Substitutions in a nanobody modelled against BamD

The starting design is a 126-residue nanobody that sits against the helices of its target, outer membrane protein assembly factor BamD, from Eubacteriales. All structures and binding effects here are computed, not measured.

Target sequence: MICDELFNKACEEKINGNLERAYELFSEIVFYYPGTEYAIFANEEMTALSAMNSEYLDVMYEQSIA

Starting design: QVQLQESGGGLVQAGGSLRLSCAASGNTSRILITGWYRQAPGKERELVASITSKGKLHYADSVKGRFTISRDNAKNTVYLQMNSLKPEDTAVYYCAALSSPPSGSGRRNGENPIYWGQGTQVTVSS

The two are predicted to dock like this:
């Protein structure tokens, strides 16, 4: 899968308010495409999302599975 | 603050199997993705397989159907079961882990977010 397409999808999920999904996609970019500019931007996005409410994101994910 | 220790590499004949282990220690509660990269001489390092904290799996096309990644949370250990090995699988295999940023503090400027093990050699003879 092309890195820029994955990054654009992560940004769309963030804009649409799907923050847990956006966080997950950004983490995949960081891990799958290390050393790219997209990975740097994705890491910055992860940091921002984590600072907002990491406990909220974790709770939302667990509730959606159950 | 996360340490990764690989084991299980070695020499095996084509068609054989090996199981690699990656034991994690330190701040393991923040690990989001653990996986395996490999690097053959003269080639770039490539992603082989990964597993997320939520159980999502990913495999490189070259290993699908032959390799299986799994996790034992009680042991903080991720495994790579490698079956039907080919000489093309010969490489140093590295365990890698991505941890989440600490809440409210972020990562240090310039810090690489991925932790790497020392690597384990896998050699597949024809």

Numbering is sequential along each chain, and residues belong to the binder unless marked as the target's. Ile33 in CDR1, Ser50 in CDR2, Ala96 and Leu98 in CDR3, and framework Tyr37 surround target Phe31. Lys54 and Lys56 in CDR2 form salt bridges with target Glu20 and Glu28, respectively. This design is the first lead.

Against the starting design, the Gly35Val/Ser50Ile/Pro101Ile variant loses heavily on predicted affinity. No reliable pose emerges. Gly35 in CDR1 and Ser50 lie beside target Phe31, where branched side chains may not fit, while Pro101 in CDR3 rests against target Met46 and Ser50. Any of the three could be responsible.

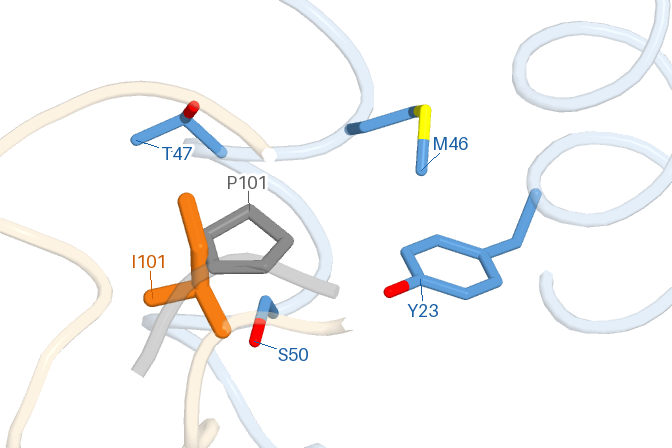
Pro101Ile, overlaid on the earlier pose near target Met46 and Ser50, with the old side chain gray, the new one orange and target residues blue. Each close-up shows one of several predicted models, with close polar atoms joined by dashes; the text counts only contacts that most of the models share.

If Lys56Pro/His58Gln is applied in CDR2, binding is expected to go down. Proline gives up the salt bridge to target Glu28, while glutamine, like histidine, only grazes target Tyr32. The pose shifts, parting Pro101 from the target and bringing Asn112 to target Asn43 and Met46. The lost charge pair is a plausible cause.

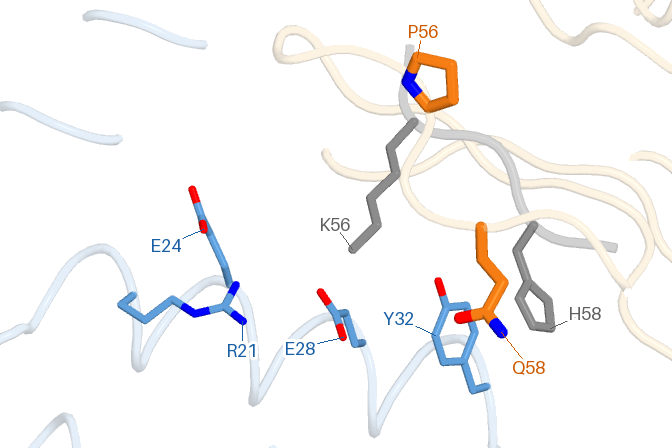
Lys56Pro/His58Gln near target Arg21, Glu28 and Tyr32.

The model says Ile33Pro/Ser103Gly greatly weakens the interface, and it cannot place the variant with confidence. Ile33 lies against target Glu28 and Phe31, whereas Ser103 in CDR3 is peripheral. Proline probably disturbs both the packing and the CDR1 backbone.

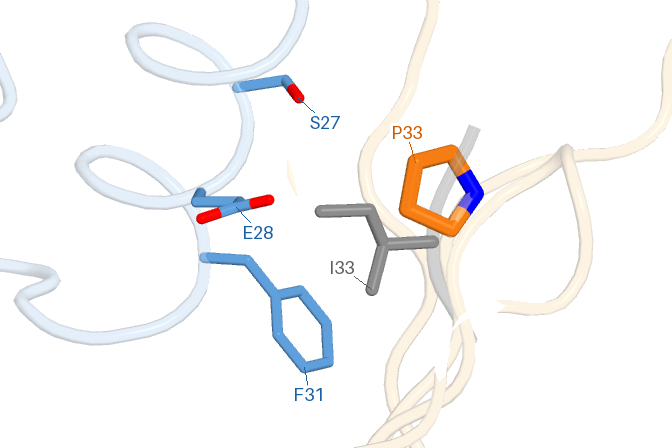
Ile33Pro, overlaid on the earlier pose beside target Ser27, Glu28 and Phe31.

The Ser53Ala/His58Met variant looks, in the model, like a better binder than the current lead. Position 53 in CDR2 has no stable contact before or after, but Met58 settles against target Tyr32, which histidine only brushed. Ser50 gains a hydrogen bond to that tyrosine, and Lys56 packs against target Glu28. A flexible, nonpolar side chain seems to suit the aromatic ring, although its effect is not isolated. This design becomes the lead.

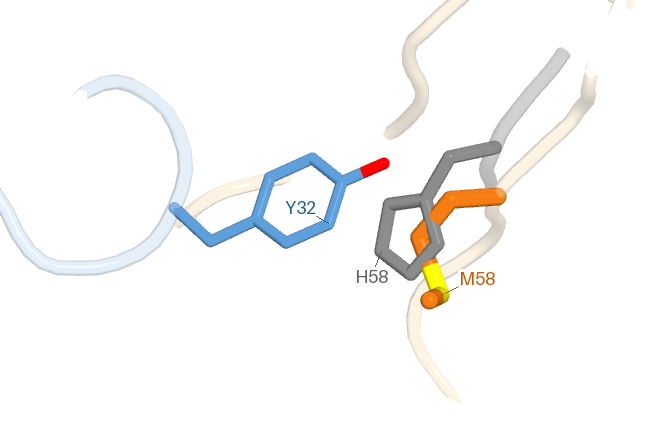
His58Met beside target Tyr32.

In the Ala96Tyr/Ser103Asp variant, the predicted hold on the target is much weaker. The binder finds no dependable position. Ala96 sits directly against target Phe31, probably leaving no room for tyrosine, while Ser103 only skims target Ser54.

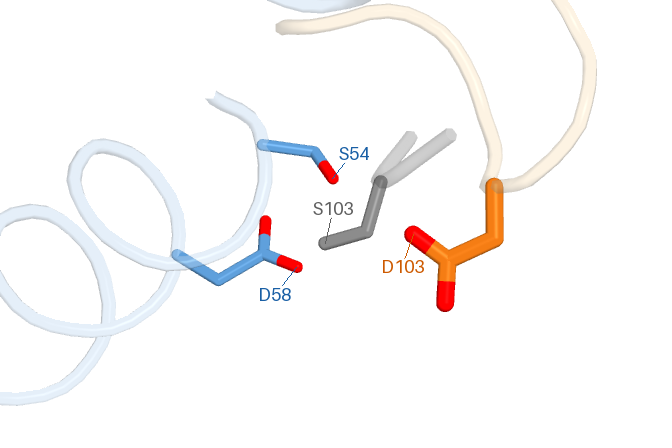
Ser103Asp near target Ser54 and Asp58.

Our model suggests that Ile33Trp/Leu98Asn severely hinders recognition of the target. The pose is uncertain. Both original side chains cover target Ser27 and Phe31, and Leu98 also reaches target Val30. Tryptophan may overfill this largely nonpolar patch, and asparagine would bring a polar amide into it.

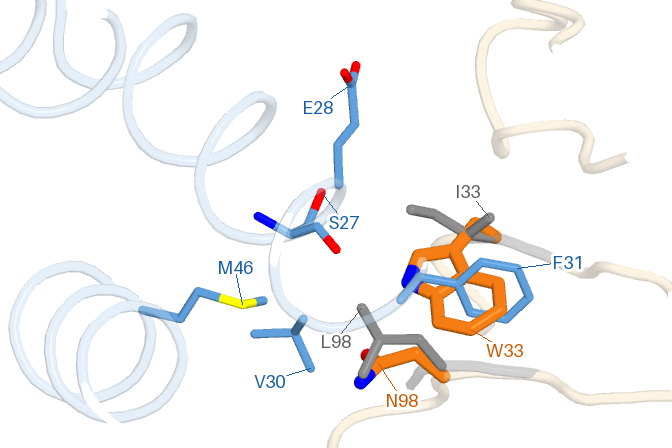
Ile33Trp/Leu98Asn, overlaid on the earlier pose near target Ser27, Val30 and Phe31.

Against the current lead, the Glu111Arg/Asn112Phe variant wins on predicted affinity. Neither original CDR3 residue keeps a contact. Arg111 just reaches target Asn43, while Phe112 lies against target Tyr23, Asn43, Met46 and Thr47. The ring appears to fill an unused surface, and replacing a negative charge with a positive one may also suit this acidic target. Both substitutions are carried forward.

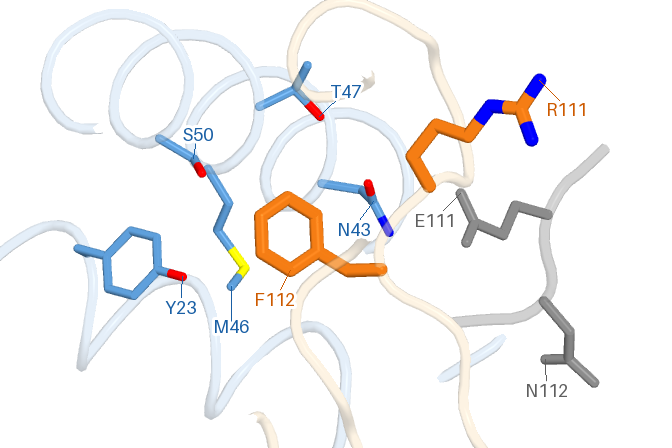
Glu111Arg/Asn112Phe near target Tyr23, Asn43, Met46 and Thr47, with the old binder overlaid on the new pose.

If Ser100Pro/Gly104Ser is applied in CDR3, binding is predicted to stay about flat. The pose shifts, and position 100 trades a glancing contact with target Tyr23 for packing against target Leu57. Position 104 remains unengaged. The new contact brings no clear net gain, and the lead is unchanged.

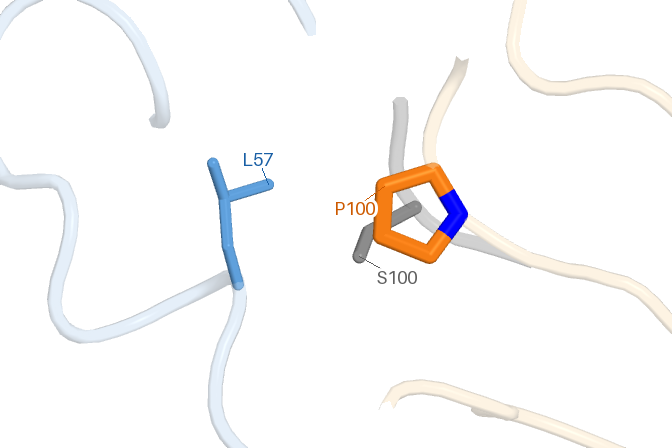
Ser100Pro beside target Leu57, with the old binder overlaid on the new pose.

The model says Ala96Ser/Gly106Ala/Ile114Leu, all in CDR3, weakens the interface. Ser96 still meets target Phe31, position 106 stays free, and Leu114 contacts target Phe31 and Pro34 more fully than isoleucine does. The contacts do not explain the loss, though burying a hydroxyl at position 96 could be costly.

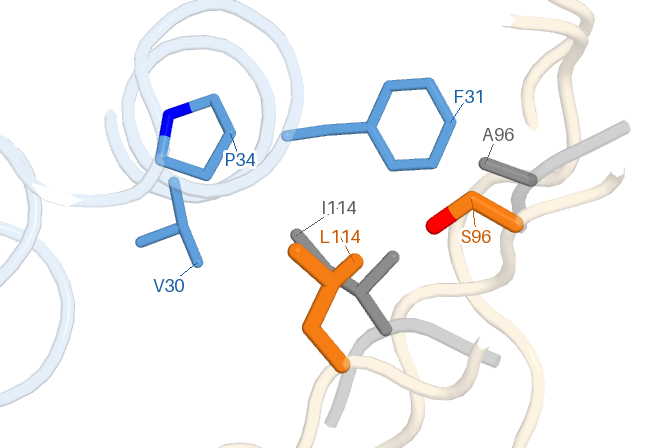
Ala96Ser/Ile114Leu near target Val30, Phe31 and Pro34.

The Ser50Ile/Gly110Lys variant looks, by prediction, like a far worse binder than the current lead. Ile50 touches target Phe31 and Tyr32 but cannot make serine's hydrogen bond to the tyrosine, and Lys56 loses its packing against target Glu28. In CDR3, Lys110 adds a backbone hydrogen bond with target Thr47. This second setback involving Ser50Ile suggests that the site prefers a small side chain.

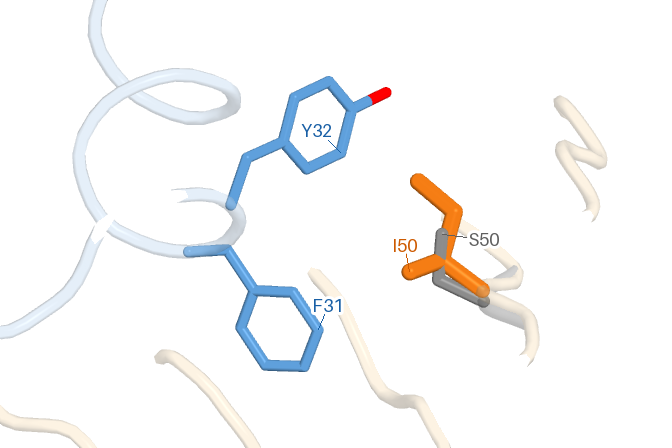
Ser50Ile beside target Phe31 and Tyr32, with the old binder overlaid on the new pose.

In the Ser50Asp/Leu98Ile/Arg111Ile variant, the computed hold on the target is far weaker. No trustworthy pose results. Aspartate would put a charge against target Phe31, Ile98 would branch differently over target Val30 and Phe31, and Ile111 removes a positive charge near target Asn43. These effects cannot be separated.

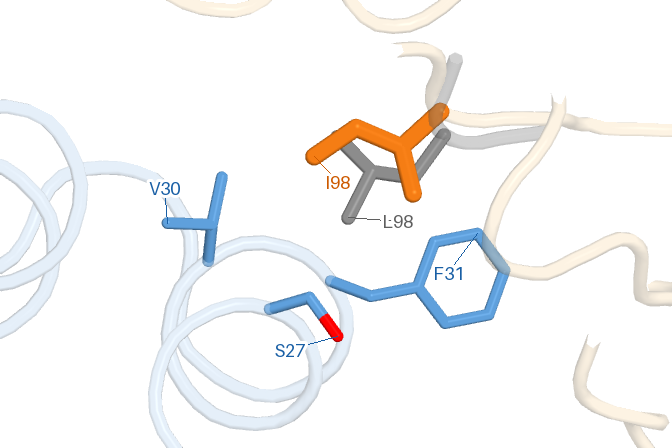
Leu98Ile near target Ser27, Val30 and Phe31.

Our model suggests that Lys54Phe/Gly106Trp/Gly110Asp strongly hinders recognition. Lys54 in the lead pairs with both target Glu20 and Glu24. Phenylalanine lies against target Glu24 and Met60 but forfeits both salt bridges, the likeliest cost. Trp106 finds no partner, and Asp110 merely brushes target Thr47.

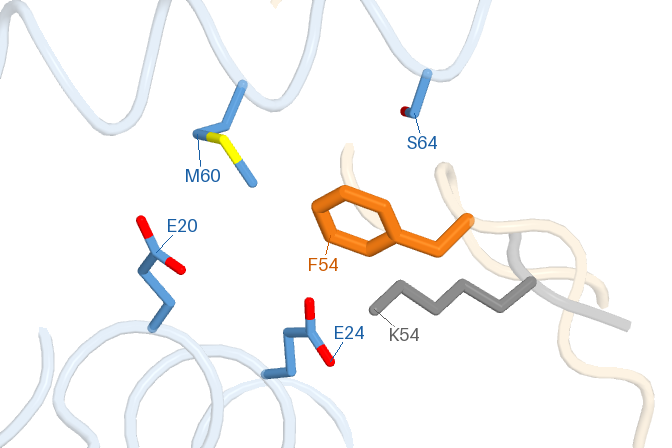
Lys54Phe near target Glu20, Glu24 and Met60.

Against the current lead, the Ser100Pro/Pro101Arg/Gly110Pro variant comes out ahead on predicted affinity. Pro100 again meets target Leu57, position 101 has no lasting contact before or after, and position 110 still grazes target Asn43. The pose shifts, and Phe112 leaves target Thr47, but CDR1 engages the target's C-terminal tail: Thr28 makes a backbone hydrogen bond with target Tyr61, and Arg30 rests against target Leu57 and bonds to its backbone. Since Ser100Pro gave no gain when paired with Gly104Ser, the benefit may need the other two substitutions, perhaps through reshaping CDR3. This design becomes the lead.

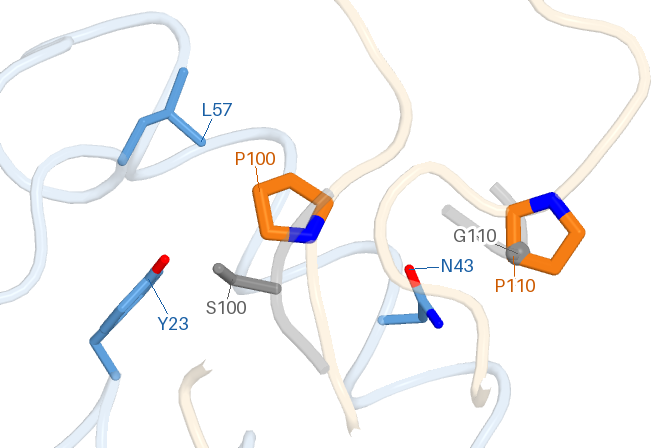
Ser100Pro/Gly110Pro near target Tyr23, Asn43 and Leu57.

If Arg30Lys/Lys54Leu/Gly55Asp is applied, binding is expected to fall sharply. Lys30 keeps arginine's salt bridge to target Asp58 but not its contacts with target Leu57. Leu54 exchanges two salt bridges for packing against target Gln63 and Ser64, and neighbouring Asp55 loses glycine's faint contact with target Glu62. The pose shifts, and CDR1 loses its backbone hydrogen bonds with target Tyr61. Both the glutamate pairing and the grip on the tail thus appear to suffer.

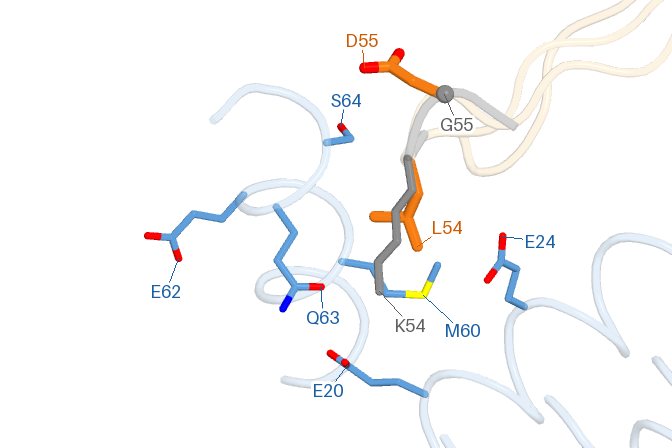
Lys54Leu/Gly55Asp near target Glu20, Glu24, Glu62, Gln63 and Ser64.

The model says Thr28Ala/Ala53Leu/Lys56Met weakens the interface. Ala28 lets go of target Tyr61. Ala53 in the lead now nestles against that tyrosine and shares a backbone hydrogen bond with target Glu62; leucine, possibly too large, keeps neither contact. Met56 still touches target Glu28 but cannot form the salt bridge. In the shifted pose, Arg30 moves from target Leu57 to Tyr61.

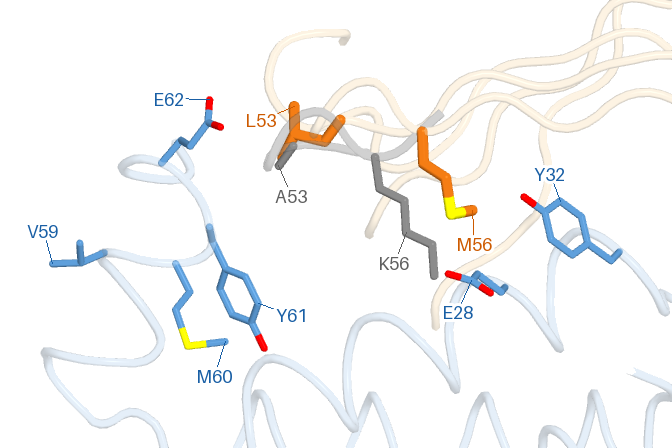
Ala53Leu/Lys56Met near target Glu28, Tyr61 and Glu62.

The Leu98Val/Arg111Lys variant looks, in the model, like a much worse binder than the current lead. The shorter valine retains target Val30 and Phe31 but no longer reaches target Ser27. Lysine only skims target Asn43 and Thr47, where Arg111 has a backbone hydrogen bond and close packing, respectively. The pose shifts, and Thr28 and Arg30 lose their bonds to the tail. Even these conservative changes seem enough, together, to unseat the binder.

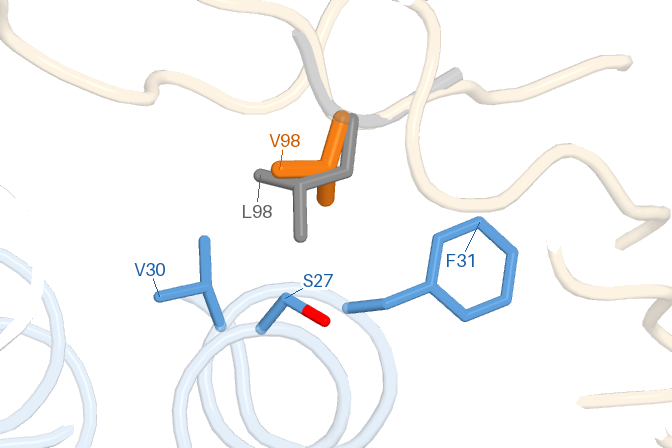
Leu98Val near target Ser27, Val30 and Phe31, with the old binder overlaid on the new pose.

The best design overall carries Ser53Ala/His58Met/Ser100Pro/Pro101Arg/Gly110Pro/Glu111Arg/Asn112Phe. It is predicted to bind far better than the starting design, and its interface is modelled with confidence.

Final design: QVQLQESGGGLVQAGGSLRLSCAASGNTSRILITGWYRQAPGKERELVASITAKGKLMYADSVKGRFTISRDNAKNTVYLQMNSLKPEDTAVYYCAALSPRPSGSGRRNPRFPIYWGQGTQVTVSS

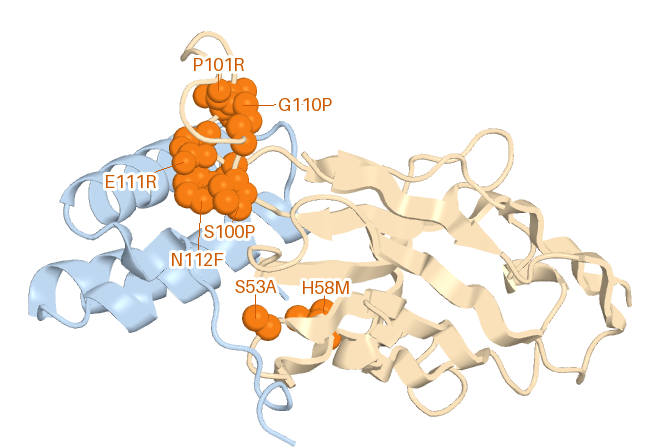
The final complex, with the target pale blue, the binder pale orange and side chains that differ from the start as orange spheres.

The predictions favor a close-fitting core around target Phe31, with small residues at positions 50 and 96, Ile33 and Leu98 for nonpolar packing, and Tyr37 bonding to the target backbone. Around it, they favor Met58 against target Tyr32, an aromatic ring at 112 between target Tyr23 and Met46, and arginine at 111 beside target Asn43. Lysines at 54 and 56 complement target Glu20, Glu24 and Glu28. Thr28, Arg30, Ile31 and a small Ala53 hold the target's tail, in a pose that accompanies prolines at 100 and 110 and arginine at 101. Because substitutions were always tried in groups, each individual preference is an inference. The predictions argue against adding bulk, charge or polarity beside target Phe31, reshaping Ile33 or Leu98, and trading the CDR2 salt bridges for hydrophobic contact.